User: The target is a PadR N-terminal domain-containing transcription regulator from unclassified Gemmatimonadota.

Target sequence: MGRGPRQRRQWFEAGDMKYVILRLLRDKPMHGYEVMKALEEHTHGCYKPSPGTVYPTLQWLEDEGLVQASEVEGKKVYAITEDGRKFLEEHKTTVEDIFDRVAETINRFVGEPMPEVNRAVGRLVGQAYRTAWKLGDDEGKKRKIAEVLDRATAEVAGLAP

Starting minibinder: MSEIIKRYKKAIEELKEKYPDDPGLRFNADILLDLAYNVEDGDIEIDDSIEWHEDAIEDAEEQGVNPALIELAKKRLEDLKRAVQ

Computed backbone of the complex, before any changes:
């Protein structure tokens, strides 16, 4: 995002992604797209993963023997190996530090005051739902609310260099 | 699965067979196939799938991947964008 230097904090440092992905796979096997979805969900939509980051990392983890890929119903599934579990334990402090930083970033993103931005977002969300409620079954007007929100999203995204 | 997706997947598999000694093509083809499956499963919003396809295409272009794969991926992206209409 195109914020000032204090607001350009990276979600993940170089090399962090392998620990994060491996930790996610400790909980259950996943397809590559599920890893991307899990990353987005765990950051409440604040981090938008890309294939260019996630898939090369999965390939690296497989090459190192930390995950194993298999084909299930024509789809590639990644599962942590015993070596992968050992790797997480051996780097427990690093993994904990990464997740602590992610949690702090989430808390700052959603909890730190950006008073003008936070107030505007709150007014927008509140008004959108109040208007939608009053419209009842008028799906055409409700769709117009969504179109307005989509335009606002695009305009905000366009402010980033 | 839809007929459009079947043709897309078949075209990608044919490219992999035509260029069996091209690991960059194989790696990026596998990414694109995985992204196509997530839309069929209904687990992922189509706008997110569009974004992920755009990113995958950009990364493949930067890697210098075989243009035939890029062309197929761009056609798939066009199909996704029309479906949002």
């Amino acid at each position: 995002m195109g914020r000032g230097p204090r607001q350009r904090r990276q979600w993940f440092e170089a090399g962090d992604m392998k620990y994060v992905i491996l930790r996610l796979l400790r909980d259950k096997p996943m397809h590559g797209y599920e890893v991307m979805k899990a990353l987005e969900e765990h950051t409440h939509g604040c981090y938008k993963p890309s294939p260019g980051t996630v898939y090369p990392t999965l390939q690296w983890l497989e090459d190192e023997g930390l995950v194993q890929a298999s084909e299930v119903e024509g789809k590639k599934v990644y599962a942590i190996t015993e070596d992968g579990r050992k790797f997480l334990e051996e780097h427990k402090t690093t993994v904990e530090d990464i997740f602590d930083r992610v949690a702090e970033t989430i808390n700052r993103f959603v909890g730190e005051p950006m008073p003008e931005v936070n107030r505007a977002v709150g007014r927008l969300v509140g008004q959108a739902y109040r208007t939608a409620w009053k419209l009842g079954d008028d799906e055409g007007k409700k769709r117009k609310i969504a179109e307005v929100l989509d335009r606002a999203t695009a305009e905000v995204a366009g402010l980033a260099p | 699965m839809s007929e459009i997706i079947k043709r897309y997947k078949k075209a990608i598999e044919e490219l992999k067979e035509k260029y069996p000694d091209d690991p960059g093509l194989r790696f990026n083809a596998d990414i694109l196939l995985d992204l196509a499956y997530n839309v069929e499963d209904g687990d992922i919003e189509i706008d997110d799938s569009i974004e992920w396809h755009e990113d995958a295409i950009e990364d493949a272009e930067e890697q210098g991947v075989n243009p035939a794969l890029i062309e197929l991926a761009k056609k798939r992206l066009e199909d996704l964008k029309r479906a949002v209409q």

Expert: Every structure here, and every gain, loss or tie, is computed rather than measured.

User: How does the binder swap D41S affect recognition of the target?

Expert: Predicted recognition plainly suffers. D41, on the binder's second helix, forms a hydrogen bond with target Y33 and a salt bridge with target K75. Serine, shorter and uncharged, only grazes them, which probably explains the loss. D41 stays.

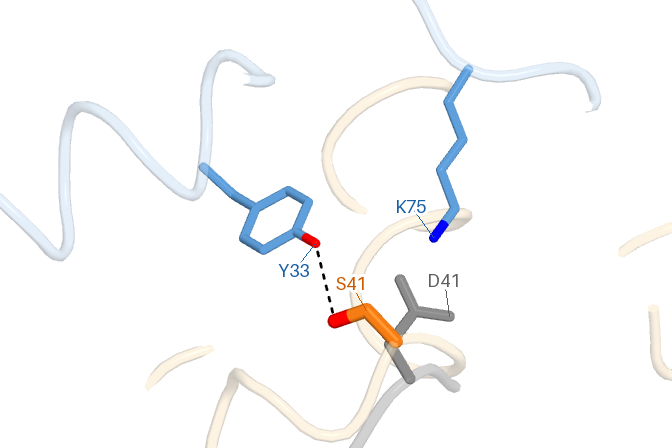
D41S beside target Y33 and K75, with the old side chain gray, the new one orange and target residues blue. Throughout, dashed lines are the polar contacts of just the one model drawn; only those that persist from model to model count as bonds in the text.

User: Does N38H/P67R strengthen or weaken the complex?

Expert: It plainly strengthens the modelled complex and becomes the running best. Binder N38 rests against target Y33, whereas the larger histidine ring also reaches target H31 and K75. Binder D34 gains a hydrogen bond to the target's K76 backbone. Position 67 makes no lasting contact either way, so histidine is the likelier contributor, though the swaps are not separated.

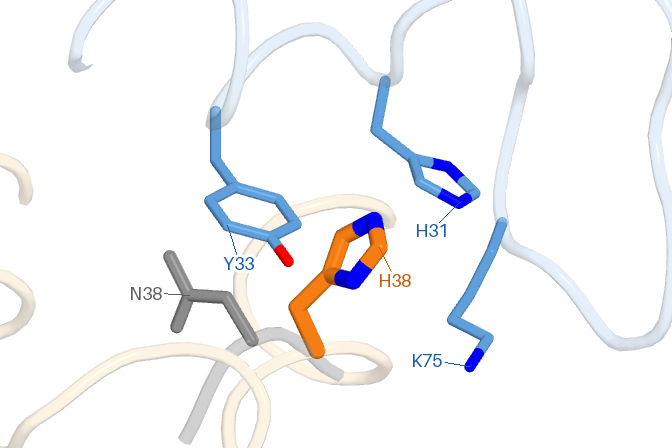
N38H with target H31, Y33 and K75.

User: Can the D43E variant out-bind the running best?

Expert: No, it is predicted to fall far short. In the binder's loop, D43 lies against target Y33 and pairs with target K75. Glutamate keeps this and adds a hydrogen bond to Y33, while binder I31 reaches target P51. However, binder D34 loses the target's K76 backbone and binder W52 leaves Y33. The longer side chain may shift the fit, but the contacts hardly explain so large a drop.

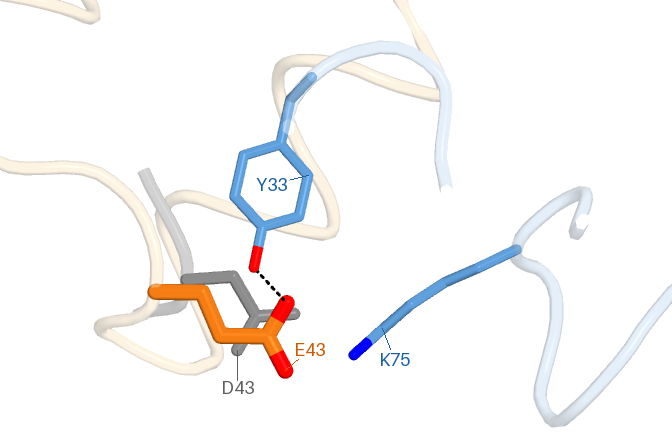
D43E with target Y33 and K75.

User: Could you help me understand the effect of F27Y/H38Q on recognition?

Expert: Predicted recognition suffers badly, with no reliable placement of the binder. In the running best, F27 lies against target Y55, P56 and Q59, and H38 against target H31, Y33 and K75. An added hydroxyl may suit the first patch poorly, or the second may need a ring. Either swap could be responsible.

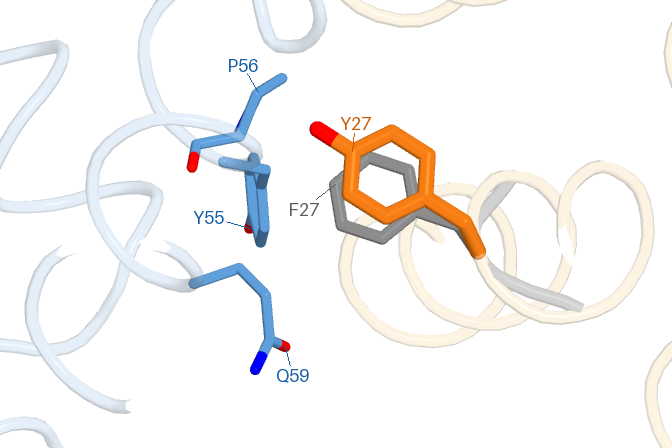
F27Y laid onto the earlier design's pose, with target Y55, P56 and Q59.

User: Is the complex stronger or weaker with D41M/D59L?

Expert: Much weaker, by prediction. Methionine gives up binder D41's salt bridge to target K75. On the binder's third helix, leucine touches target G52 and P56 but cannot make D59's hydrogen bond to the G52 backbone. Binder D34 and Y37 also lose contacts. Trading polar partnerships for hydrophobic surface seems costly here, though the blame cannot be divided.

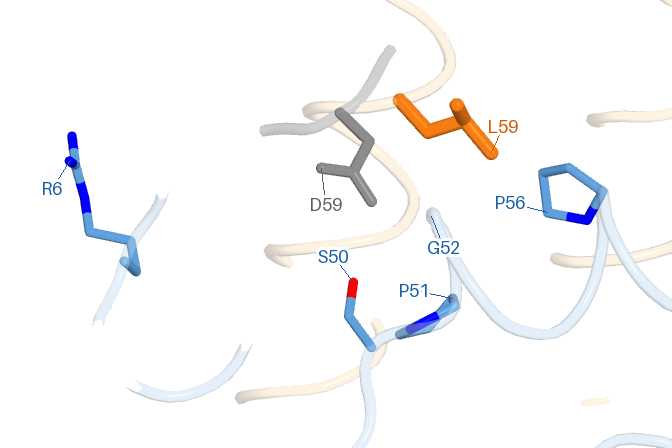
D59L with target R6, S50, P51, G52 and P56.

User: Can Y37M/D48R out-bind the running best?

Expert: No, the prediction is a tie, so neither swap is kept. Binder Y37 covers target E73, G74 and K75, while methionine reaches only K75. Reversing the charge at binder position 48 trades a salt bridge with target K37 for one with target E40, and binder E51 loses target K48. With opposite charges side by side, this target helix apparently offers a partner for either sign.

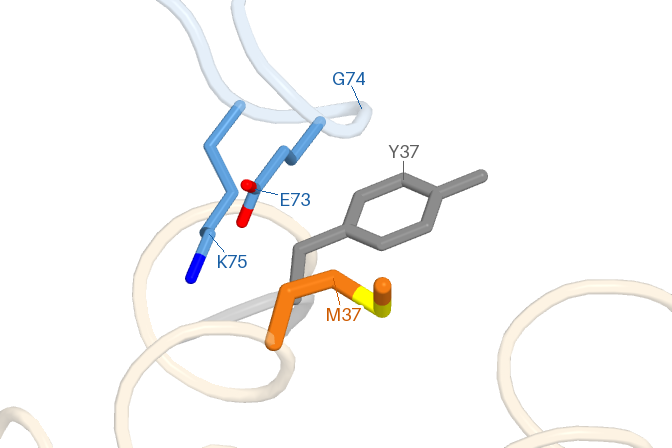
Y37M with target E73, G74 and K75.

User: What does F27Y/L35K/Y37Q/D59E do to recognition?

Expert: Predicted recognition is far poorer, and no trustworthy pose emerges. The swaps disturb the binder's contacts from F27 to target Y55, Y37 to target K75 and D59 to target G52. They also put a charge at binder position 35, where leucine skims the largely nonpolar target M36, P51 and Y55. F27Y again accompanies a lost pose, which is suspicious but not proof.

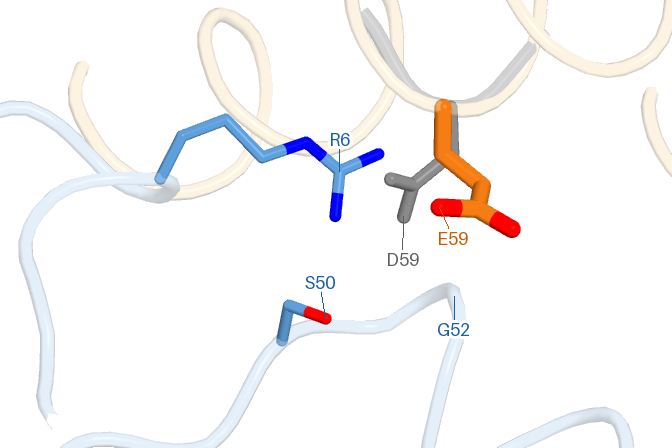
D59E laid onto the earlier design's pose, with target R6, S50 and G52.

User: Does I31L/E62D strengthen or weaken the complex?

Expert: It does neither in the predictions, and the running best stands. Binder I31 leans on target Y55, and leucine, equally hydrophobic but differently branched, keeps that contact and adds target P51. Binder position 62 has no steady partner with either acid.

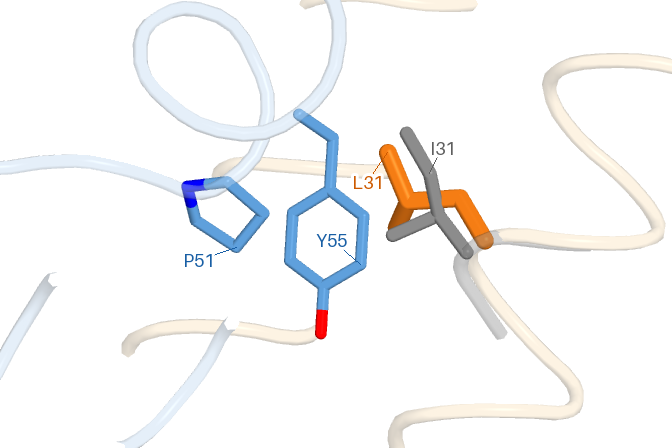
I31L with target P51 and Y55.

User: Can the D48Q variant out-bind the running best?

Expert: No, they are expected to tie, so D48 stays. Glutamine loses the salt bridge to target K37 and just brushes target E40. Elsewhere, binder E51 loses target K48 while binder D55 pairs with target R3. These salt bridges look interchangeable, perhaps because water competes for such charges.

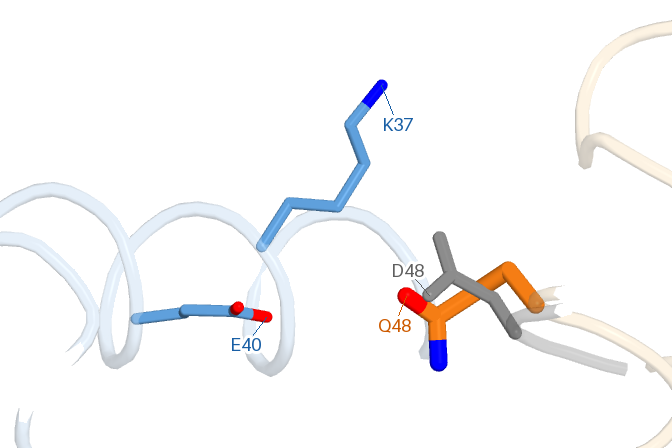
D48Q with target K37 and E40.

User: How does A56L affect recognition?

Expert: Predicted recognition plainly improves, making this the running best. Binder A56, on the third helix, has no steady target contact at this stage, and leucine just reaches target P51. Meanwhile, binder D34 no longer rests against target Y55, and binder D59 loses its hydrogen bond to target G52. The contacts do not explain the gain, though leucine might fill space beside the proline or steady the binder's own helices.

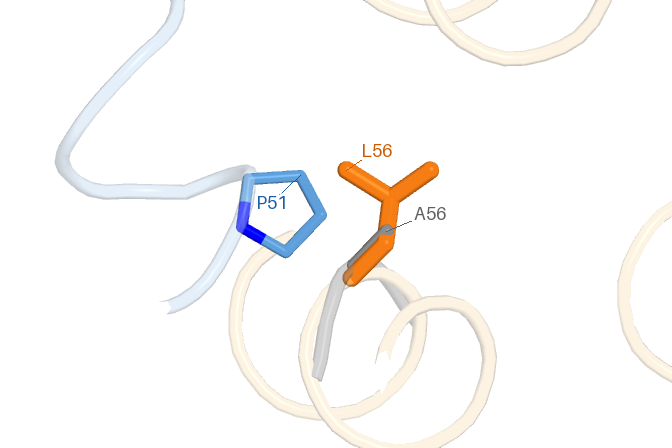
A56L with target P51.

User: Does D34W/Y37N/W52E/D55E strengthen or weaken the complex?

Expert: It greatly weakens the modelled complex, leaving no dependable pose. Binder D34 had hydrogen-bonded to target Y55 and the K76 backbone, and binder W52 had spread across target Y33, M36, K37 and P51. Bulk at that polar site and charge on that broad surface are both plausible causes. Binder Y37, beside target G74 and K75, and binder D55, beside target R3 and S50, change too, so no swap is singled out.

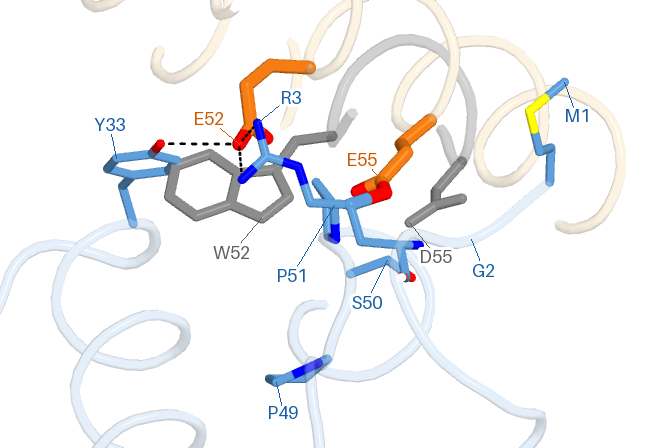
W52E and D55E with target M1, G2, R3, Y33, P49, S50 and P51.

User: Can D41N out-bind the running best?

Expert: No, it falls far short in the prediction. Asparagine is about the size of aspartate but neutral, and the salt bridge with target K75 fades to a faint touch. Binder D34 also loses the target's K76 backbone. Together with the serine and methionine variants, this suggests binder position 41 needs its negative charge, even with target E73 nearby.

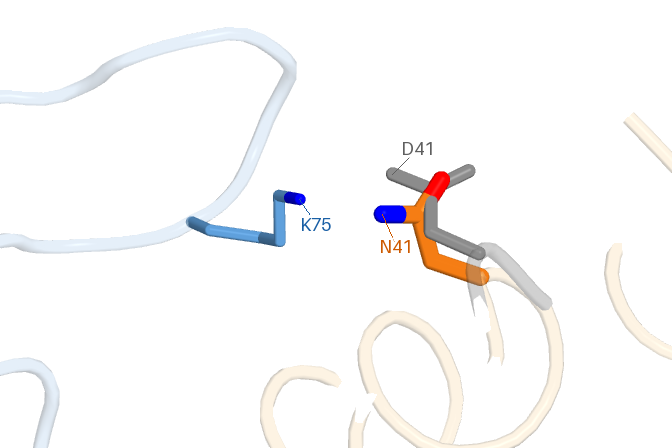
D41N with target K75.

User: What effect does Y37D have on recognition?

Expert: Predicted recognition plainly suffers. Binder Y37 lies over target G74 and K75, but aspartate scarcely reaches K75, and binder D34 again loses the K76 backbone. Lost packing may contribute, as may another acid near binder D41 and target E73. Tyrosine stays.

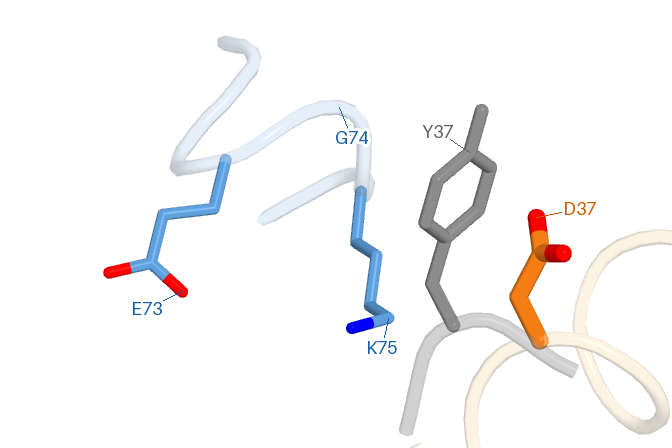
Y37D with target E73, G74 and K75.

User: Does P23E/Y37N/D43E/Q63E strengthen or weaken the complex?

Expert: It plainly strengthens the predicted complex, and all these swaps enter the running best. Binder N37 keeps tyrosine's packing on target G74 and K75 and adds a hydrogen bond to the G74 backbone, plausibly through an amide donor that aspartate lacks. Binder E43 meets target Y33 and K75 as D43 did, and binder positions 23 and 63 remain without steady contacts. No swap can take the credit alone. D43E did badly by itself earlier, so its effect either depends on context or is outweighed here.

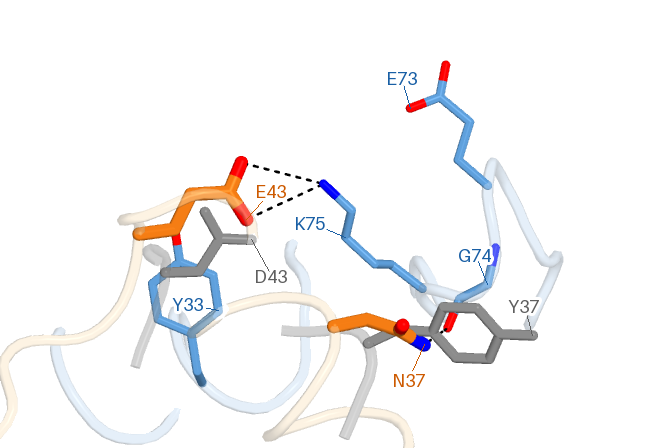
Y37N and D43E with target Y33, E73, G74 and K75.

User: Can the R76M variant out-bind the running best?

Expert: No, it ties in the modelling and is not kept. Position 76, on the binder's fourth helix, has no steady target contact as arginine or methionine. Binder D41 settles against target K75, without evident benefit.

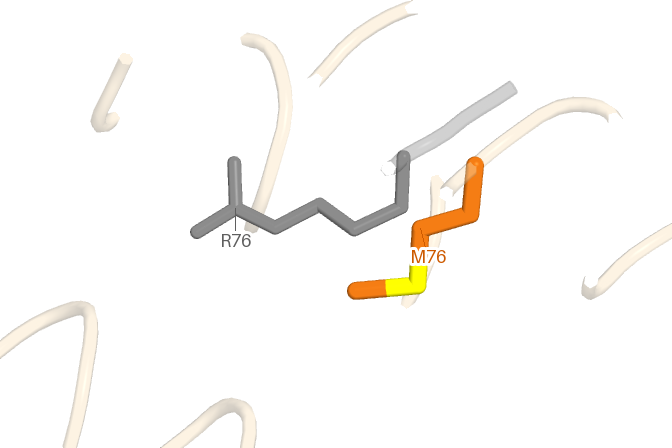
R76M, with no target residue close enough to draw.

User: How does G24S/D55G affect recognition?

Expert: Predicted recognition looks essentially the same, so the running best stands. Binder position 24 holds no contact before or after. Binder D55 rests on target S50, while glycine only skims target R8 and S50, suggesting that this side chain contributes little.

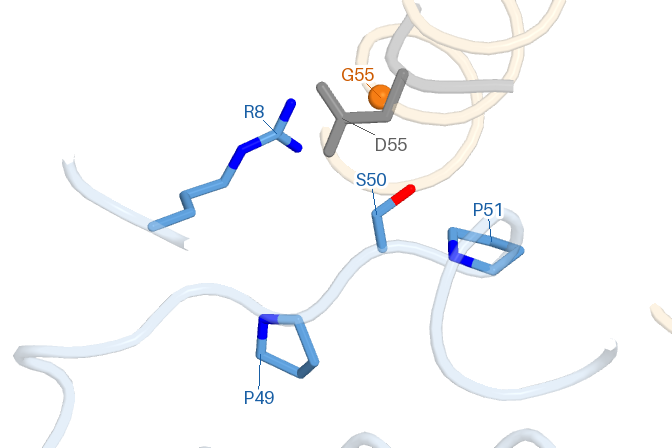
D55G with target R8, P49, S50 and P51.

User: Does I31V strengthen or weaken the complex?

Expert: Neither, as computed, and I31 stays. The smaller valine still sits against target Y55, and binder D55 picks up a salt bridge with target R8. As with leucine, the tyrosine ring seems to accept a branched hydrophobic neighbour without demanding an exact shape.

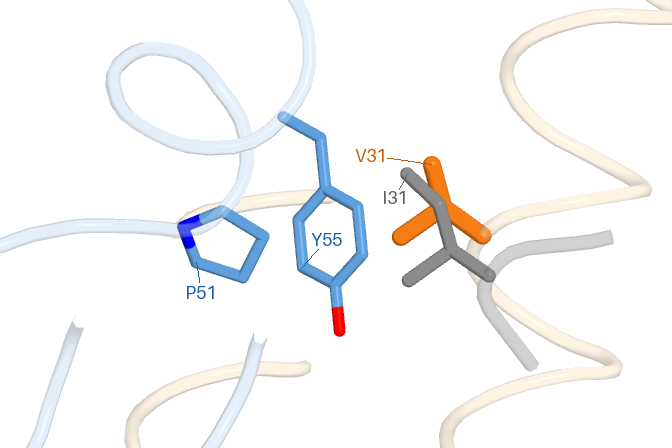
I31V with target P51 and Y55.

User: Can D34E/H38Y/I44V/D59E out-bind the running best?

Expert: No, it is predicted to fall far short. Binder Y38 keeps histidine's partners and adds a hydrogen bond to the target's G32 backbone, and binder V44 still touches target Y33. Binder E59 gains a salt bridge with target R9 and a hydrogen bond to target S50. However, binder E34 merely rests on target Y55, losing aspartate's hydrogen bonds to it and the K76 backbone. That loss may outweigh the additions, though it is not isolated.

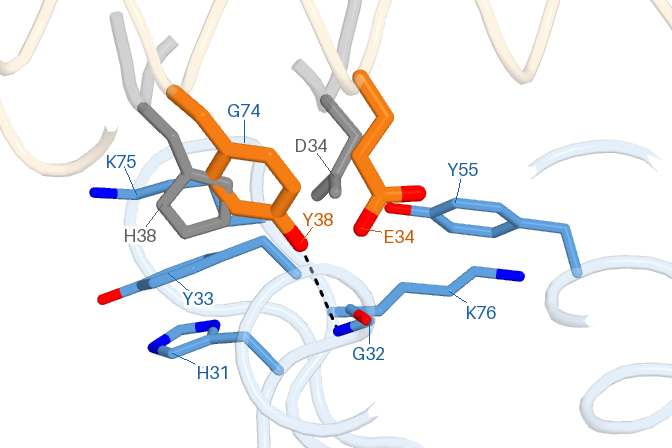
H38Y and D34E with target H31, G32, Y33, Y55, G74, K75 and K76.

User: Which design is best overall?

Expert: The one carrying P23E/Y37N/N38H/D43E/A56L/Q63E/P67R, which is predicted to bind far better than the start and has a confidently modelled interface.

Final sequence: MSEIIKRYKKAIEELKEKYPDDEGLRFNADILLDLANHVEDGEIEIDDSIEWHEDLIEDAEEEGVNRALIELAKKRLEDLKRAVQ

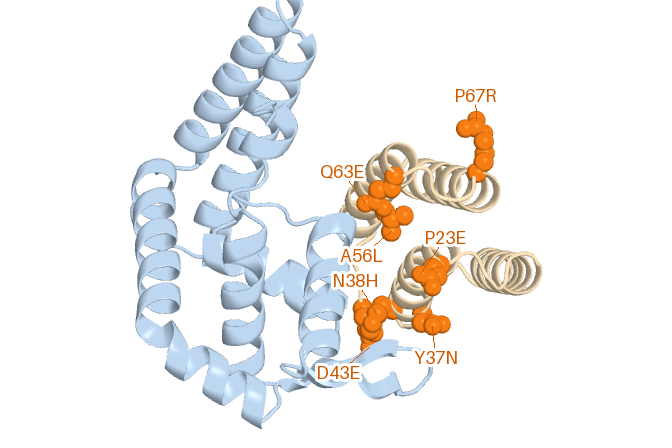
The whole final complex, with the target pale blue, the binder pale orange and side chains that differ from the start as orange spheres.

User: What does this target want from a binder?

Expert: The predictions most clearly favor an acid at binder position 41, paired with target K75. Around it, the best design has E43 sharing that lysine, a neutral N37 bonding to the target's G74 backbone, and the H38 ring against target H31, Y33 and K75. They also appear to favor the short binder D34, bonded to target Y55 and the K76 backbone.

For packing, they favor leucine over alanine at binder position 56, and a branched hydrophobic residue at 31 against target Y55. Binder F27, over target Y55, P56 and Q59, and binder W52, over target Y33, M36, K37 and P51, look worth keeping as aromatics, although they change only alongside other swaps. Binder positions 48, 55 and 76 seem tolerant.

The predictions argue against neutralizing binder position 41 or placing aspartate at 37, and they advise caution over enlarging D34 or making D43E on its own. Extra contacts alone do not make a better predicted complex, particularly when D34 loses its hold on the target backbone.